# Designing a nanobody against an AbiTii domain protein

The target was a bacterial AbiTii domain-containing protein.

Target sequence: MNNNRQNERLLVASEARASRLSPEALRFLATSEYLGKQLLPEPDLEWSPVIIGLCKAAEVEIVNRLIRPLAQQTVSLDLKDDREDKDIGRVTTFCANPDSKPPELGAVAHFLRTVTHSKNRRSTSKLMLTFLDLASNWTGSQWILDPQGLQQVAAKLSTEFRNKAAHIDEMSKEDYRRCKELVIGSEGILWKLDISVEGLK

Starting nanobody, numbered sequentially along the chain: QVQLQESGGGLVQAGGSLRLSCAASGTTSNIIEMGWYRQAPGKEREFVATITSDGTTDYADSVKGRFTISRDNAKNTVYLQMNSLKPEDTAVYYCAVDGGILSGPDYWGQGTQVTVSS

The predicted pose of the binder on its target:
């Protein structure tokens, strides 16, 4: 199968999938597109504002597709906070009160890693056991729970892009292209999330 | 939709040169940036060079001073002149159009193999 046929299929799929994004994620993407177009003729300018918007779109969709359904399944549970693990605590707090500030990308990445790699933490957590039960019914459960799937992309976005964009170091157009590929490329996180969680809508 | 066709790849000794071409066809009126990416076996695809329709260029640090990108806007064709080639330049080279974030998808060529022998 040649790339011209693949390109045609990606165009159609991308348009359909863009219509399935939340209004907030679309606003972050549209803002990033506007800024990126202003930066194209200015090769010496700094790209972190575009990258931050891409990362925020991913954060919104992860929370909406993974964490909000988890909160719905745990509303009747007496969840215990893990105060010594701030990232797990942020997810727990949000699930107990979904009107509160949602967890950031790094906290969700840490939560996913803990769920899949820490038997001790998992076995004593109503929240983590509920997440495993929930995710096992999703069509894309393998990608969501695989260390080389969602966990890797979320960790990469958090550490290589979002956190670096907040540092004094400048981010390049190449960093933008890498981030864009991870977020909205043909195998990007926004599209993989959409097809992976279809069973719970 | 846009179709991209690369040519000019091949086998060359270290220190040698190659010139890649990529012609864009189809609905090309909105192409503002074209470029080259490469992928070595077992590695992620990486940026090599881009050029905008007004001639602004950008290069990966690893190829600066050795590679030159140019563009013929009338033909919607970009060229990559690769000089002083090294074995680590061995990869499949892809021509690409950057479709932005929401304005359209990226378009990719089928790739052309460049092999640099030591």
């Amino acid at each position: 199968m040649n790339n011209n046929r693949q390109n045609e299929r990606l165009l159609v799929a991308s348009e359909a999938r863009a219509s399935r994004l939340s209004p907030e994620a679309l606003r972050f993407l549209a803002t990033s597109e506007y800024l990126g177009k202003q930066l194209l003729p200015e090769p010496d300018l700094e790209w972190s504002p575009v990258i931050i918007g891409l990362c925020k779109a991913a954060e919104v969709e992860i929370v909406n597709r993974l964490i909000r359904p988890l909160a719905q399944q745990t509303v009747s549970l007496d969840l215990k906070d893990d105060r010594e693990d701030k990232d797990i605590g942020r997810v727990t707090t949000f699930c107990a009160n979904p009107d509160s500030k949602p967890p950031e990308l790094g906290a969700v990445a840490h939560f996913l890693r803990t769920v899949t790699h820490s038997k001790n933490r998992r076995s004593t957590s109503k929240l983590m056991l509920t997440f495993l039960d929930l995710a096992s019914n999703w069509t894309g459960s393998q990608w969501i729970l695989d260390p080389q799937g969602l966990q890797q992309v979320a960790a990469k976005l958090s550490t290589e892009f979002r956190n670096k964009a907040a540092h004094i170091d400048e981010m390049s157009k190449e960093d933008y292209r890498r981030c864009k590929e991870l977020v909205i490329g043909s195998e990007g996180i926004l599209w993989k999330l959409d097809i992976s969680v279809e069973g719970l809508k | 939709q846009v179709q991209l066709q690369e040519s000019g790849g091949g086998l060359v000794q270290a220190g040698g040169s190659l010139r890649l071409s990529c012609a864009a066809s189809g609905t090309t009126s909105n192409i503002i940036e074209m470029g080259w990416y490469r992928q070595a076996p077992g590695k992620e695809r990486e940026f090599v060079a881009t050029i905008t329709s007004d001639g602004t260029t950008d290069y990966a640090d690893s190829v600066k001073g050795r590679f030159t990108i140019s563009r013929d806007n009338a033909k919607n064709t970009v060229y990559l002149q690769m000089n002083s080639l090294k074995p680590e330049d061995t990869a499949v080279y892809y021509c690409a159009v950057d479709g932005g974030i929401l304005s359209g998808p990226d378009y990719w060529g089928q790739g052309t193999q460049v092999t640099v022998s030591s």

All structures and binding outcomes here were predicted by computer, not measured.

## Trial 1: Y107N

Introduced into the binder's CDR3, Y107N gave a lower predicted affinity. It traded an aromatic ring for a small amide, but neither version docked convincingly, so contacts could not explain the drop. The starting design remained the baseline.

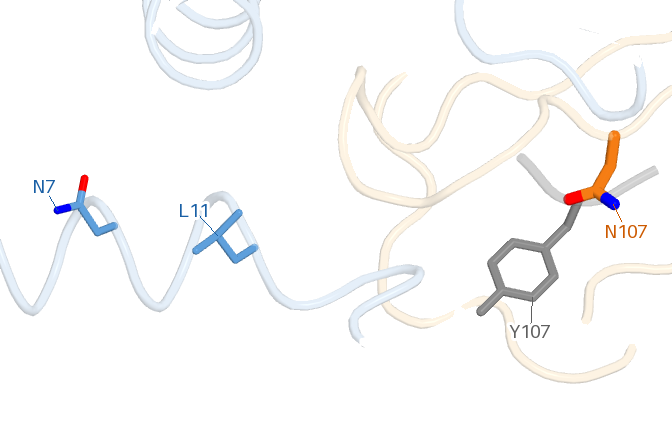
Y107N with target N7 and L11; in the close-ups, the old side chain is gray, the new one orange and target residues blue. Each close-up shows one of several predicted models, with close polar atoms joined by dashes; the text goes by what most predictions agree on, which may be fewer bonds.

## Trial 2: T56S and Y107N

Modelling T56S in CDR2 together with Y107N suggested poorer binding. Serine kept threonine's hydroxyl and shed its methyl, but there was still no reliable pose to interpret, and the pair was dropped.

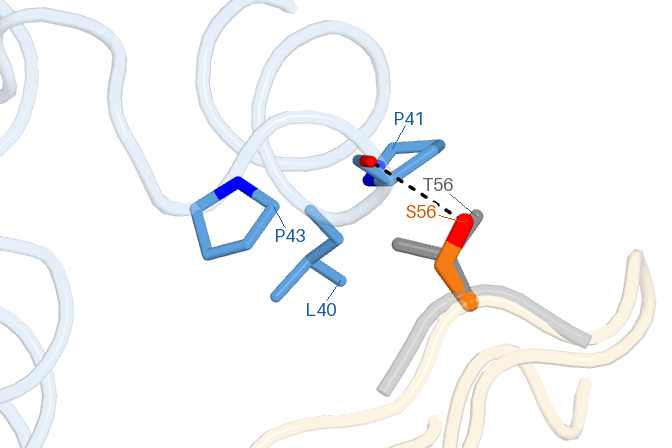
T56S with target L40, P41 and P43.

## Trial 3: D58F

The binder with D58F was predicted to underperform the baseline. An aromatic ring replaced a CDR2 carboxylate, with the placement on the target uncertain both before and after. D58 stayed.

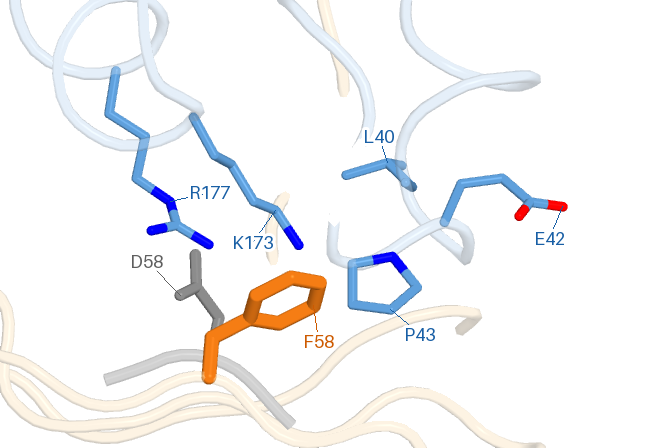
D58F with target L40, E42, P43, K173 and R177.

## Trial 4: G99Y and L102R

If G99Y and L102R were made, binding would probably suffer. They added bulk and a positive charge to CDR3 without yielding a dependable complex. Neither could be singled out, and neither was kept.

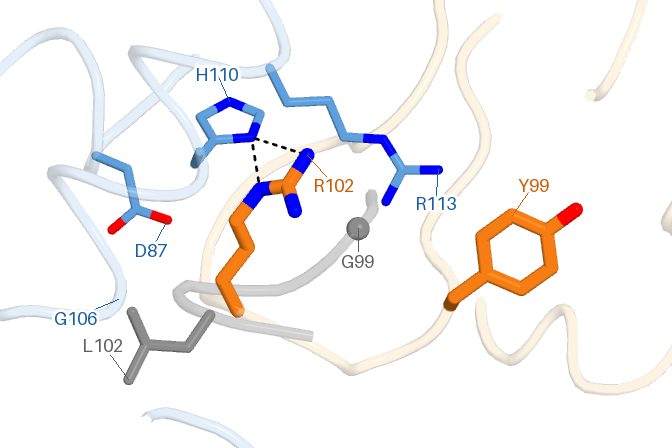
L102R and G99Y, with the old binder overlaid on the new pose, near target D87, G106, H110 and R113.

## Trial 5: D58E and S103W

Together, D58E and S103W lowered the computed affinity. One lengthened a CDR2 acid and the other put a large indole in CDR3. The docking remained too uncertain to offer a reason, and the baseline held.

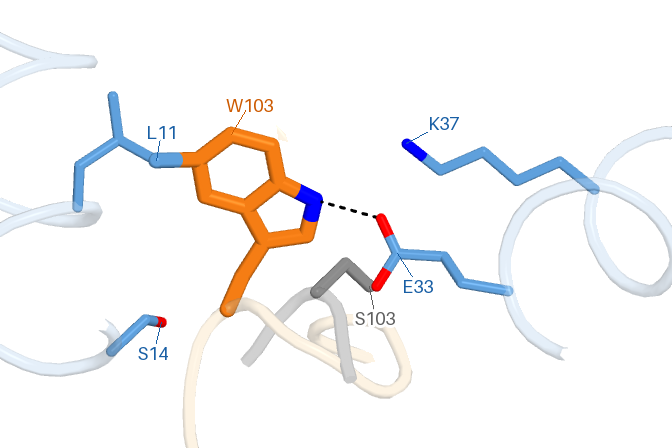
S103W, with the old binder overlaid on the new pose, near target L11, S14, E33 and K37.

## Trial 6: T50A and S103A

Modelling T50A and S103A suggested far better binding, and this became the baseline. Both replaced hydroxyl-bearing side chains with a methyl, and a well-defined pose emerged. In CDR2, A50 just grazed target R177, while in CDR3, A103 hydrogen-bonded to target S14 through its backbone. Since the new side chains touched so little, they may have helped by making room or reshaping the loops.

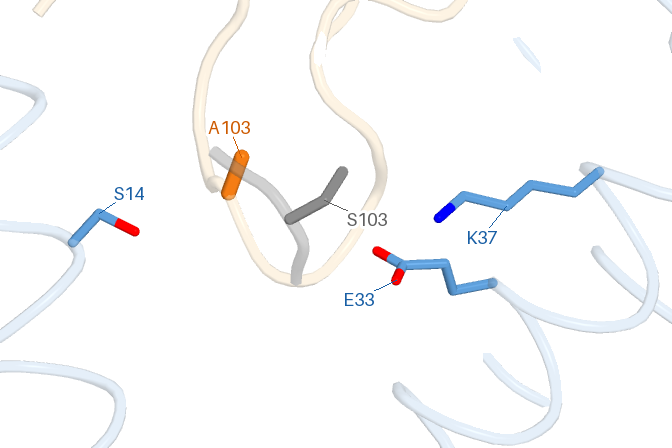
S103A with target S14, E33 and K37.

## Trial 7: T57F

The binder with T57F was predicted to fall far short of the baseline. T57, in CDR2, had only brushed target P43, yet with phenylalanine the model no longer settled on a pose. So light a contact hardly explained the loss. The mutation was rejected.

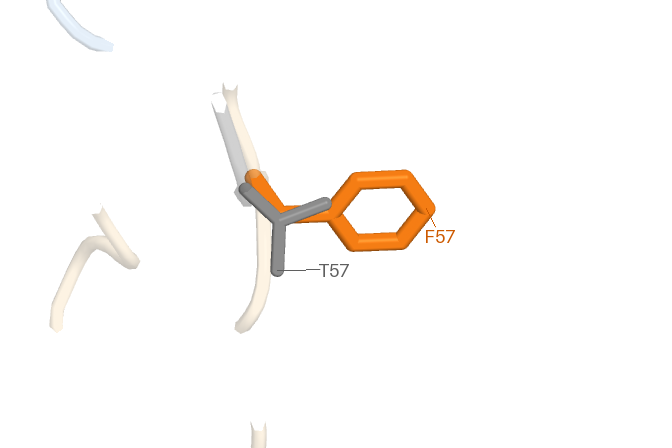
T57F, with no target residue near enough to be drawn.

## Trial 8: A103S

If A103S were made, binding would probably weaken. The backbone hydrogen bond from A103 to target S14 gave way to backbone and side-chain bonds from serine to target E33. Binder G100 gained a backbone bond to target K180, while binder P105 shifted from the target's G185–S186 loop to L11 and S14.

The new hydrogen bonds apparently did not pay for that rearrangement, so A103 stayed. This variant was also the starting design plus T50A alone, which showed that T50A sufficed for a defined pose.

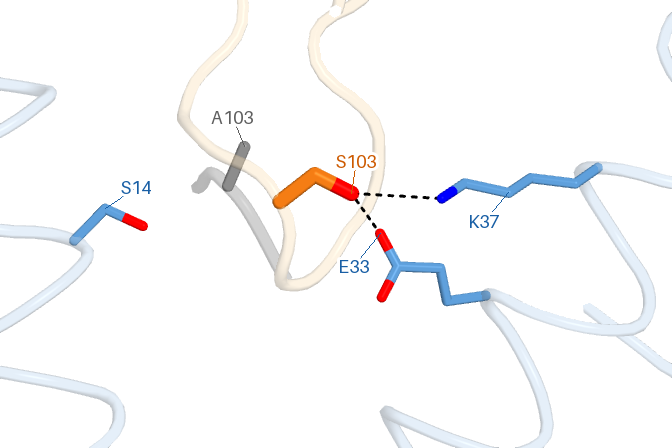
A103S with target S14, E33 and K37.

## Trial 9: E33I and P105H

Introduced into the binder, E33I and P105H cut the predicted affinity sharply. The binder's E33, in CDR1, had formed salt bridges with target K173 and R177, which isoleucine cannot do. P105 had rested against target L10, G185 and S186, where histidine would be bulkier and more polar. The pose dissolved, either mutation could have been responsible, and both were discarded.

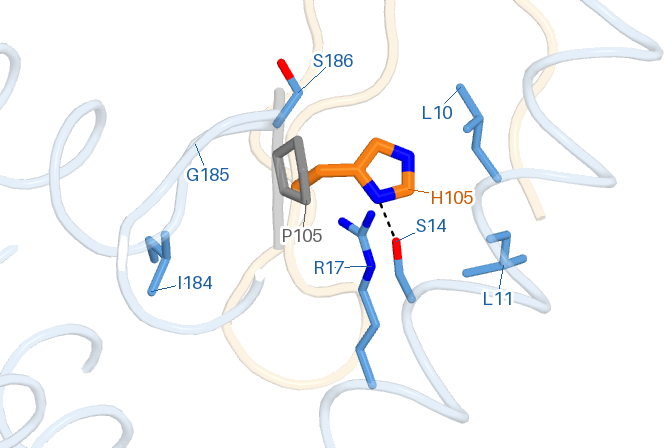
P105H with target L10, L11, S14, R17, I184, G185 and S186.

## Trial 10: I32L, D54E and T56S

Modelling I32L, D54E and T56S suggested better binding, and all three entered the baseline. In CDR1, I32 had packed against target L40, and leucine reached K37 as well. In CDR2, position 54 skimmed target P41 with either acid, while S56 kept threonine's contact with P41 but lost P43. Binder Y107 and W108 also picked up target L11 and N3, respectively.

Leucine's different branching may have fitted the helix surface better, but no variant isolated it.

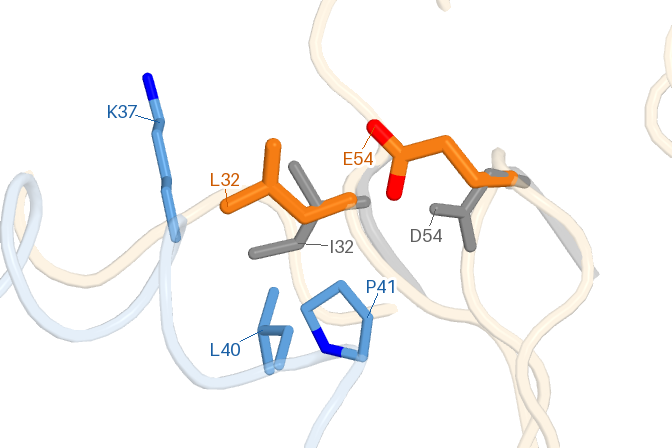
I32L and D54E with target K37, L40 and P41.

## Trial 11: D98E

The binder with D98E was predicted to underperform the baseline. D98, in CDR3, had formed a salt bridge with target K180, whereas the longer glutamate paired with R177. Binder A103 gained a backbone bond to target E33, and binder P105 met target L11. However, binder L32, L102 and P105 lost their packing against target L40, E33 and G185, respectively.

The charge was unchanged, so the extra methylene probably pulled the interface out of register. D98 was retained.

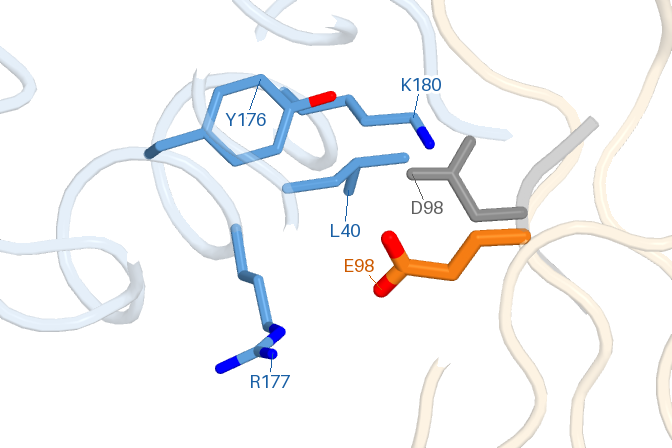
D98E with target L40, Y176, R177 and K180.

## Trial 12: N30S, S53R and P105G

If N30S, S53R and P105G were made, binding would probably be compromised. Positions 30 in CDR1 and 53 in CDR2 had no lasting target contact before or after. P105 had packed against target G185 and S186, while glycine merely grazed L10. Binder D98 gained a hydrogen bond to target Y176.

Losing proline's ring and rigidity was a plausible cause, though it was not tested alone. The set was dropped.

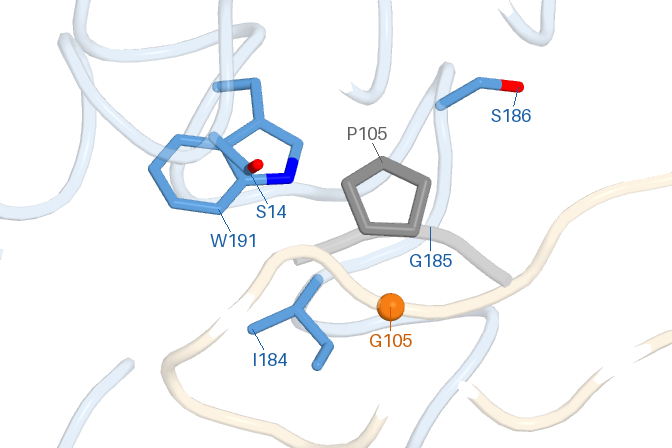
P105G with target S14, I184, G185, S186 and W191.

## Trial 13: D58F

Introduced into the current baseline, D58F gave a much lower predicted affinity. Here D58 had packed against target P43 and formed a salt bridge with R177, and with phenylalanine no credible pose remained. Putting a hydrophobic ring beside that arginine probably removed an important electrostatic anchor. D58 stayed.

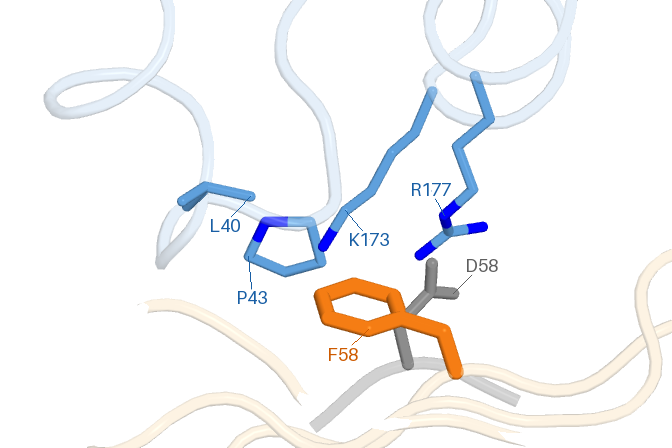
D58F with target L40, P43, K173 and R177.

## Trial 14: S53R

Modelling S53R alone suggested better binding, and it joined the baseline. Neither serine nor arginine touched the target consistently, and binder W108 lost its contact with target N3, so the contacts did not explain the gain. The result did point to N30S, P105G or their combination as the problem in trial 12.

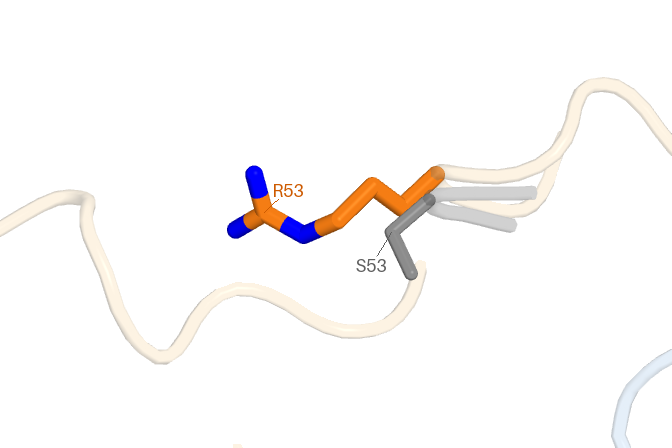
S53R, with no target residue near enough to be drawn.

## Trial 15: T57F and Y107N

The binder with T57F and Y107N was predicted to outbind the baseline, and both were kept. F57 brushed target P43 as lightly as threonine had, and position 107 made no steady contact as either tyrosine or asparagine. Contacts again offered no explanation. Each mutation had fared worse alone in an earlier background, so their effects seemed to depend on each other or on the intervening changes.

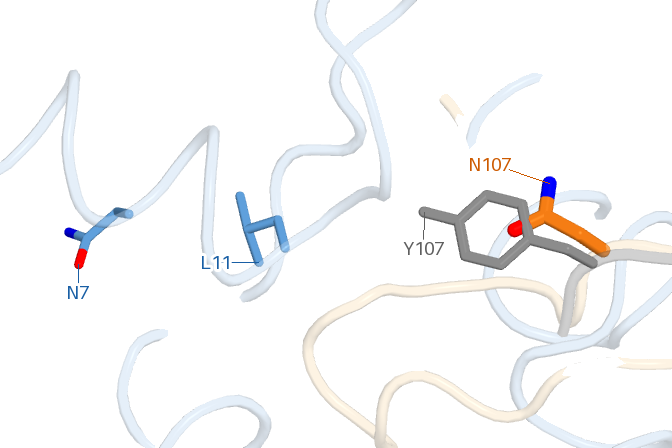
Y107N with target N7 and L11.

## The final design

The design from trial 15 was the best overall, with a confidently modelled interface and far better predicted binding than the start. It carried I32L, T50A, S53R, D54E, T56S, T57F, S103A and Y107N.

Final sequence: QVQLQESGGGLVQAGGSLRLSCAASGTTSNILEMGWYRQAPGKEREFVAAITREGSFDYADSVKGRFTISRDNAKNTVYLQMNSLKPEDTAVYYCAVDGGILAGPDNWGQGTQVTVSS

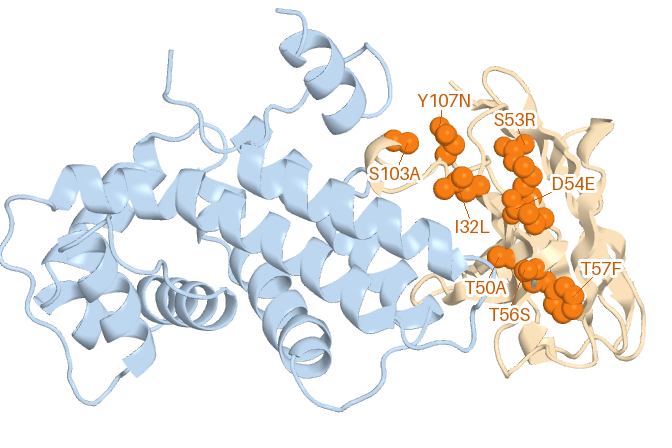
The whole final complex, with the target pale blue, the binder pale orange and side chains that differ from the start as orange spheres.

## What this target wants from a binder

The predictions favored acids facing the target's basic helix. Binder E33 and D58 each paired with target K173 and R177, and binder D98 and D106 with K180, although D106 also lay near the like-charged target E181. Framework F47 packed against E174 and R177 of the same helix.

They also favored aliphatic side chains in CDR3. Binder I101 nestled among target L29, S32, E33, L54, Y176, K180 and I184, and binder L102 lay against L29, A30 and E33. Both made backbone hydrogen bonds to target E33. Binder P105 covered target G185, S186 and W191, while binder L32, T52, S56 and D58 lined the target's K37–P43 stretch.

In the binder, the models preferred alanine at 50 and 103, and disfavored a ring at 58, a longer acid at 98 and serine at 103. Replacing E33 or P105 also looked risky, though those changes were only tested alongside others. Positions with little contact, such as 53, 57 and 107, still affected predicted binding and would be worth retesting whenever the background changes.